# Editing a minibinder against a STAS/SEC14 domain protein

The target is a STAS/SEC14 domain-containing protein from the Bacteroidota/Chlorobiota group.

Target sequence, possibly one domain of the protein: MKYRINFQISGDFLKVELSGNYPLDKFKEISGDIDKVIDENGISKVLVDLRSFEGRFGVFDGITHIENFREESKLLQFAILDMPMNKEKNDFFENASFNRGYKVLFFYSEIEAKKWLGVENAGEFERVLEKEY

Starting minibinder, 64 residues long: MNDDEELKKIIRLLMEAIDALFDIKEKMTDPEDREIIRKKIKVLLGLLEKLIARLNRRRRARRR

Predicted structure:
């Protein structure tokens, strides 16, 4: 089972790229890493790129994940970049997140995601974390 | 089992059914069959949203 994680930062913007196959039991660790990077670097805007990632939450696991979001995350914007084939489930997760006070939107264009985050002109990126398994 | 617990059970069963339908859709190759399943999933996701909202509203009412 193989997956790759890459975290890059520009100012208060965090870009997370996931690729490969991601087992569910590892997702809690990745969420913890994201939270740590957010806290240590004053991040307020996050882009999570799932377009090269093969696995997705089922409805139950996705709701469970949303219910475990930190209260501090309500202050942040999360843009999730995905493939159009996942739109029905993503729309459901988007609504579930907003109903709980979180600013989570799914996008199918990187340009539109960055526009919503207000980071279209983000400058130099610093790599903070890279993992492979 | 009280009304909130029965509603939670129904919600869990609906989530499991929806996930099973997503699995079935992924295995189908006929576009018309996939579209039929997709439409059913969309309806069930709408019902799920309503039931979750109902549960949350009842929990808030009980706390008051």
């Amino acid at each position: 089972m193989k997956y790759r994680i890459n975290f890059q930062i520009s100012g208060d913007f965090l870009k997370v790229e996931l690729s490969g196959n991601y087992p569910l039991d590892k997702f809690k660790e990745i969420s913890g890493d994201i939270d740590k990077v957010i806290d240590e670097n004053g991040i307020s805007k996050v882009l999570v790129d799932l377009r090269s990632f093969e696995g997705r939450f089922g409805v139950f696991d996705g709701i469970t994940h949303i219910e475990n979001f930190r209260e501090e995350s309500k202050l942040l914007q999360f843009a999730i970049l995905d493939m159009p084939m996942n739109k029905e489930k993503n729309d459901f997760f988007e609504n579930a997140s907003f109903n709980r006070g979180y600013k989570v939107l799914f996008f199918y264009s990187e340009i539109e995601a960055k526009k919503w985050l207000g980071v279209e002109n983000a400058g130099e990126f610093e790599r903070v974390l890279e993992k492979e398994y | 089992m009280n009304d909130d617990e029965e509603l939670k059970k129904i919600i869990r069963l609906l989530m499991e059914a929806i996930d099973a339908l997503f699995d079935i859709k992924e295995k189908m190759t006929d576009p018309e069959d996939r579209e039929i399943i997709r439409k059913k999933i969309k309806v069930l996701l709408g019902l799920l949203e309503k039931l979750i909202a109902r549960l949350n509203r009842r929990r808030r009412a009980r706390r008051r």

The site is mostly helical. Target residues Val59, Phe60, Ile63 and Phe92 offer hydrophobic surface, while Glu67, Glu88, Lys89 and Arg100 supply charges. The binder meets them with two helices.

Every structure and binding outcome here is a prediction from a modelled interface, not a measurement. Each variant is made from the baseline, the best design so far, and compared with it.

## The hydrophobic patch

The first variant changes binder Met15 to Phe and Asp19 to Val. Met15 rests against target Val59, Phe60 and Ile63, while Asp19 touches target Gly58 and hydrogen-bonds to the Val59 backbone. With these edits, the binder is expected to bind far less tightly. No reliable bound arrangement emerges, so crowding and a lost hydrogen bond are only possible explanations.

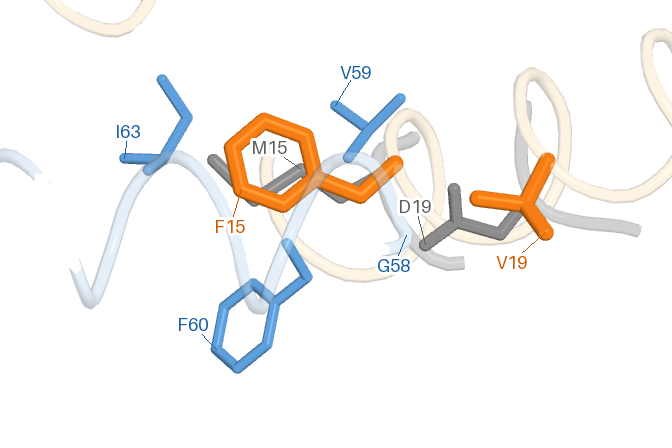
Met15 to Phe and Asp19 to Val, with old side chains gray, new ones orange, and target Gly58, Val59, Phe60 and Ile63 blue. Each close-up shows one of several predicted models, with close polar atoms joined by dashes; the text follows the consensus of the predictions, so the two can differ.

Next, binder Met15 to Ala is paired with Leu45 to Phe, on helix 2, where the leucine contacts target Glu88 and Phe92. Predicted affinity increases greatly, and both edits enter the baseline. Ala15 still meets target Val59 and Phe60, while Phe45 spans target Val59, Ile63 and Phe92. The binder shifts, its Arg38 losing a salt bridge to target Glu88 and its Asp19 gaining one to target Lys89. The ring may fill space that methionine vacates, though neither edit is tested alone.

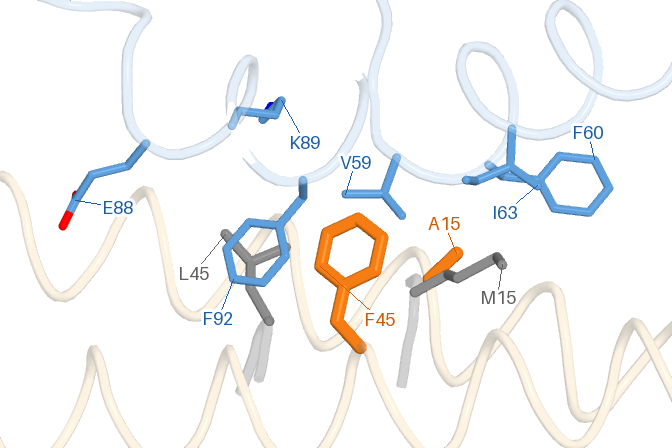
Leu45 to Phe and Met15 to Ala near target Val59, Phe60, Ile63 and Phe92.

Binder Phe45 to Ser replaces that ring, alongside Leu48 to Glu at a position that only grazes target Val59. Predicted affinity goes down sharply. Ser45 reaches only target Phe92, and Glu48 lies against target Ile63. Losing hydrophobic bulk and placing a charge on a greasy surface could both be costly.

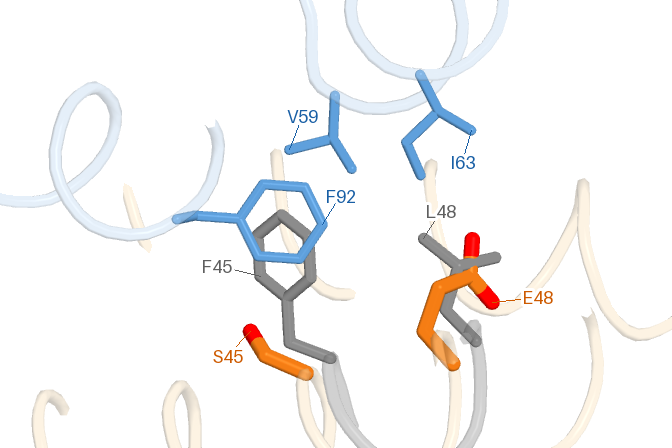
Phe45 to Ser and Leu48 to Glu near target Val59, Ile63 and Phe92.

## Around target Glu88 and Lys89

Binder Asp19 pairs with target Lys89, and binder Lys42 leans on target Phe92. Introduce Asp19 to Asn with Lys42 to Val, and what you get is a decline in predicted binding. Neutral Asn19 keeps the backbone hydrogen bond but loses the salt bridge, and the shorter Val42 hardly reaches Phe92. Either loss could account for the result.

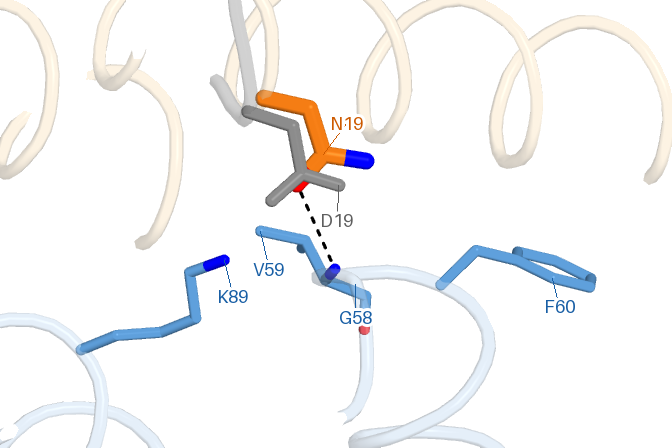
Asp19 to Asn near target Gly58, Val59, Phe60 and Lys89.

Binder Phe22 sits against target Glu88, Lys89 and Phe92, and binder Glu26 lies near the like-charged Glu88. With Phe22 to Met and Glu26 to Ile, the binder is expected to bind about as tightly, so the baseline stays. Met22 touches only Lys89, and Ile26 makes no lasting contact. Relief from repulsion may offset the reduced packing.

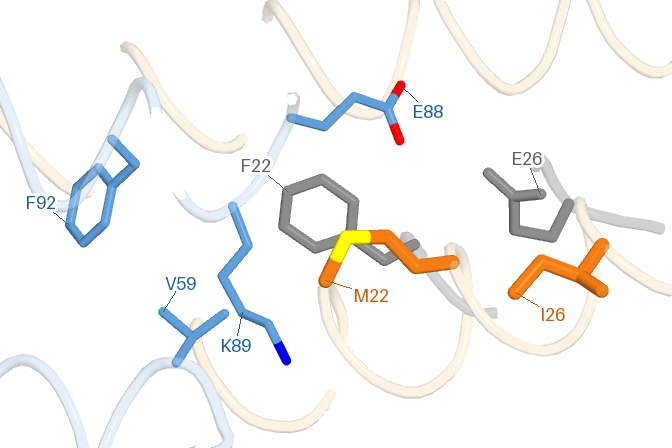
Phe22 to Met and Glu26 to Ile near target Glu88, Lys89 and Phe92.

## Helix 2 and target Arg100

Binder Ile18 to Ala and Glu49 to Ala shorten side chains that, respectively, contact target Val59 and form a salt bridge with target Arg100. This variant's computed affinity decreases. Both alanines merely brush the target, and the binder shifts. The missing bridge and thinner packing are both plausible causes.

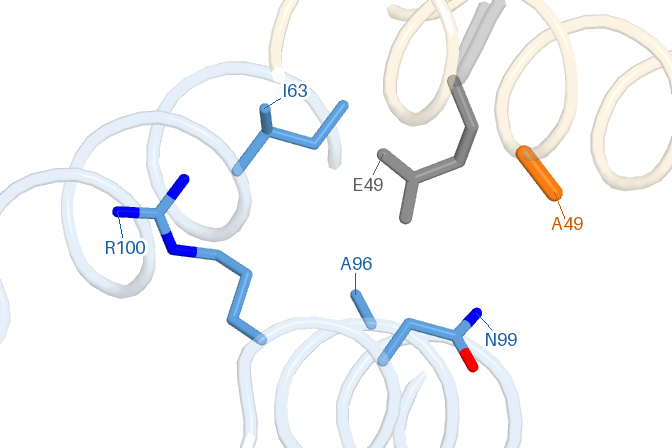
Glu49 to Ala near target Ile63, Ala96, Asn99 and Arg100.

Binder Glu49 to Tyr changes the partner of target Arg100 on its own. Predicted affinity goes down steeply. Tyrosine skims target Phe92, Asn95, Ala96 and Asn99 without settling against any of them. A large neutral ring seems a poor substitute for an acid that complements arginine.

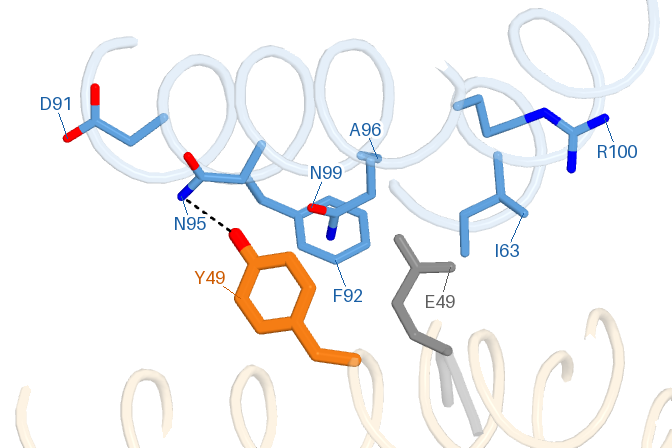
Glu49 to Tyr near target Phe92, Asn95, Ala96, Asn99 and Arg100.

## Binder position 22

Binder Phe22 to Tyr adds a hydroxyl to the ring lying against target Glu88, Lys89 and Phe92. What you get is a large decline in modelled binding. Tyr22 hydrogen-bonds to Glu88 but leaves Phe92, and as the binder shifts, its Lys25 loses a salt bridge to Glu88. Accommodating the hydroxyl apparently costs more than the new bond returns.

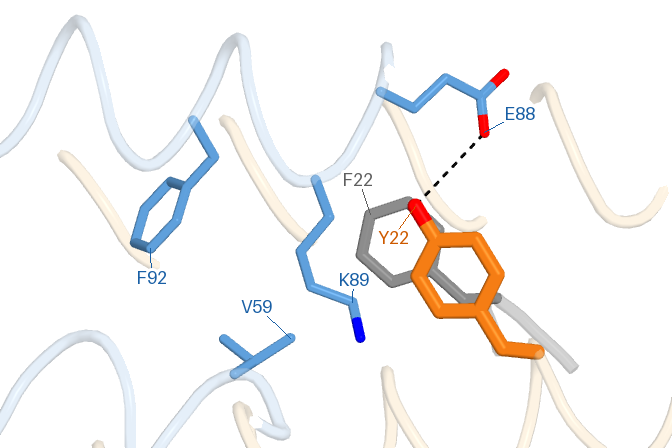
Phe22 to Tyr near target Val59, Glu88, Lys89 and Phe92.

Binder Phe22 to Asn swaps the same ring for a small polar group. With this edit, the binder is expected to bind less tightly. Asn22 has no stable contact, and binder Asp19 loses its bridge to target Lys89. Like methionine and tyrosine, asparagine gives up target Phe92 and the binder moves, suggesting that phenylalanine helps seat the helix.

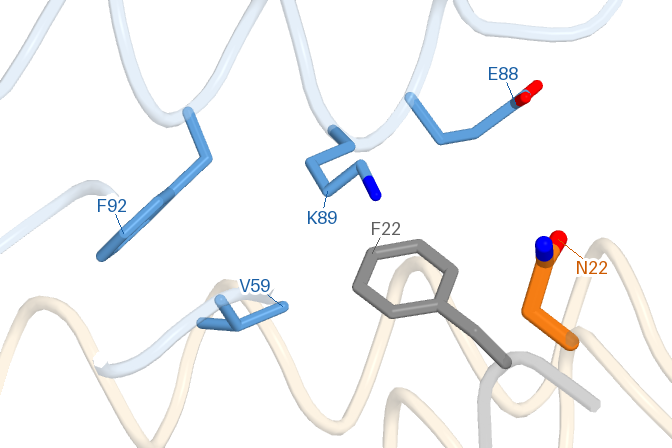
Phe22 to Asn near target Val59, Glu88, Lys89 and Phe92.

## The outer ends of the helices

Binder Arg12 to Gln comes with Asn56 to Val. Arg12 lies against target Phe60, and Asn56 hydrogen-bonds to target Glu67. The variant's predicted affinity decreases greatly. Gln12 still meets Phe60, but Val56 loses contact and the binder shifts. Valine's side chain cannot hydrogen-bond, which may matter, though the edits cannot be separated.

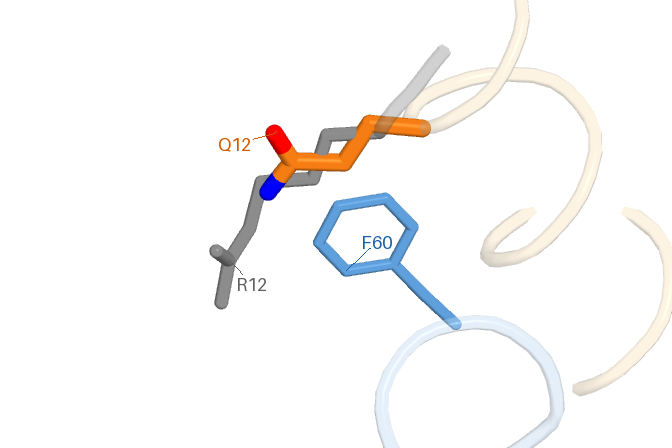
Arg12 to Gln beside target Phe60.

Binder Asp3 to Ile alters a residue near the start of helix 1 with no persistent target contact. Predicted affinity goes up, and Ile3 joins the baseline. It makes no steady contact either. Elsewhere, binder Glu26 moves away from target Glu88 and binder Lys42 leaves target Phe92, but the contacts do not clearly explain the gain.

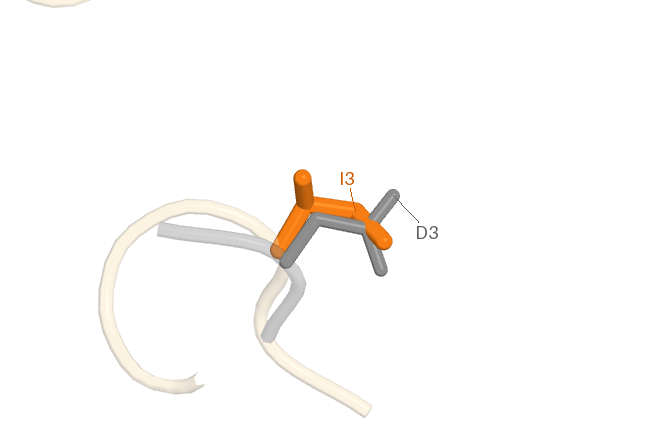
Asp3 to Ile, with no target residue close enough to draw.

Binder Arg12 to Lys keeps a positive charge beside target Phe60, while Leu13 to Ala trims a residue off the interface. Introduce both and you get essentially no shift in predicted binding, so neither is kept. Lys12 still rests on Phe60, probably using its long carbon chain much as arginine does, and Ala13 stays clear of the target.

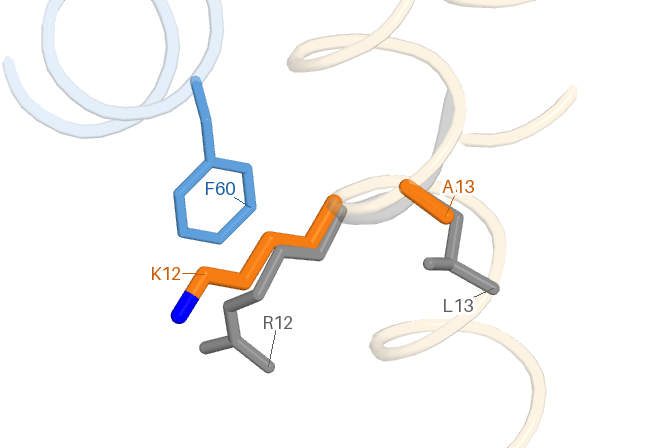
Arg12 to Lys and Leu13 to Ala, with target Phe60.

## Target Val59 and Glu67

Binder Asp19 to Leu replaces the partner of target Lys89 and the Val59 backbone, and Asn56 to Ser shortens the partner of target Glu67. With these edits, the binder is expected to bind much less tightly. The complex cannot be placed with confidence, so disruption of those polar contacts remains a guess.

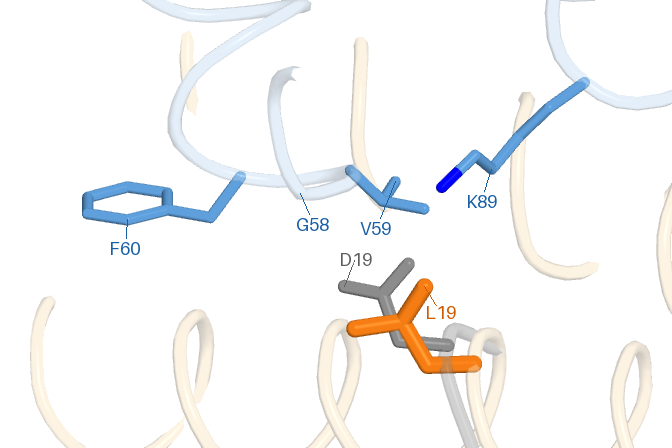
Asp19 to Leu near target Gly58, Val59, Phe60 and Lys89.

Binder Lys9 to Ala accompanies Ile52 to Val. Lys9 has no regular target contact, and Ile52 only brushes target Ile63, Glu67 and Arg100. Computed affinity increases, and both edits enter the baseline. Val52 settles against Glu67, and binder Lys42 regains target Phe92. The smaller side chain may let helix 2 fit more closely, although Ala9 could contribute too.

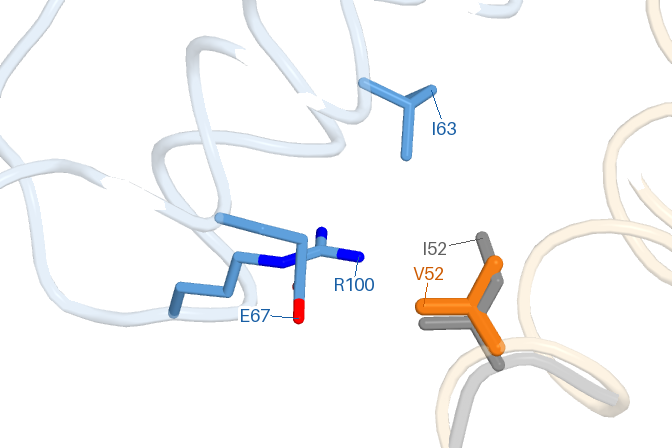
Ile52 to Val near target Ile63, Glu67 and Arg100.

Binder Ile11 to Val shortens a residue touching target Phe60, while Asp19 to Asn removes the charge facing target Lys89. Predicted affinity goes down sharply. Val11 keeps its contact and Asn19 keeps the backbone hydrogen bond, but the salt bridge and the contact with target Gly58 disappear. Both Asn19 variants fare worse, which points to the charge, though each carries a second edit.

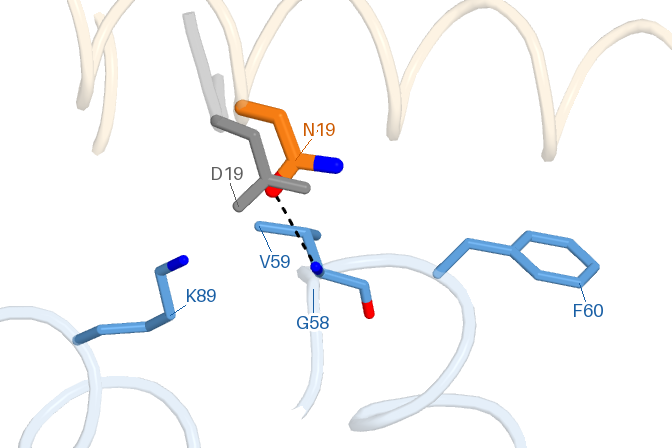
Asp19 to Asn alongside target Gly58, Val59, Phe60 and Lys89.

Binder Asp19 touches target Gly58, bonds to the Val59 backbone and pairs with Lys89. Introduce Asp19 to Val alone, and you get a large decline in predicted binding. Val19 retains only packing against Val59. Hydrophobic contact apparently cannot replace a carboxylate that serves both the target's backbone and its lysine.

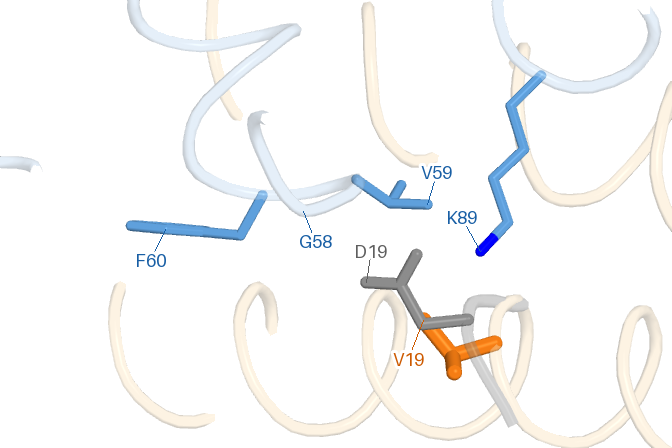
Asp19 to Val near target Gly58, Val59, Phe60 and Lys89.

## The whole interface

The best design carries Asp3 to Ile, Lys9 to Ala, Met15 to Ala, Leu45 to Phe and Ile52 to Val. It is predicted to bind far better than the start, with a confidently modelled interface.

Final sequence: MNIDEELKAIIRLLAEAIDALFDIKEKMTDPEDREIIRKKIKVLFGLLEKLVARLNRRRRARRR

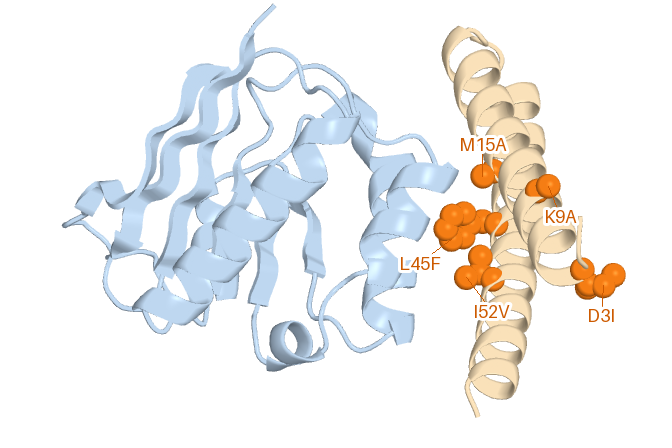
The final complex, with the target pale blue, the binder pale orange and side chains that differ from the start as orange spheres.

The predictions favor a binder that covers the target's hydrophobic patch with a large ring at position 45, paired with a small residue at 15. Binder Ile11 and a long side chain at 12 cover target Phe60, while binder Phe22 lies across target Glu88, Lys89 and Phe92.

Around that center, they favor matched polar partners: binder Asp19 for target Lys89 and the Val59 backbone, and binder Glu49 for target Arg100. Binder Val52 and Asn56 appear to suit target Glu67, though that evidence comes from paired edits. The predictions argue against removing the acids at 19 and 49, putting tyrosine or asparagine at 22, or combining a small polar residue at 45 with an acid at 48.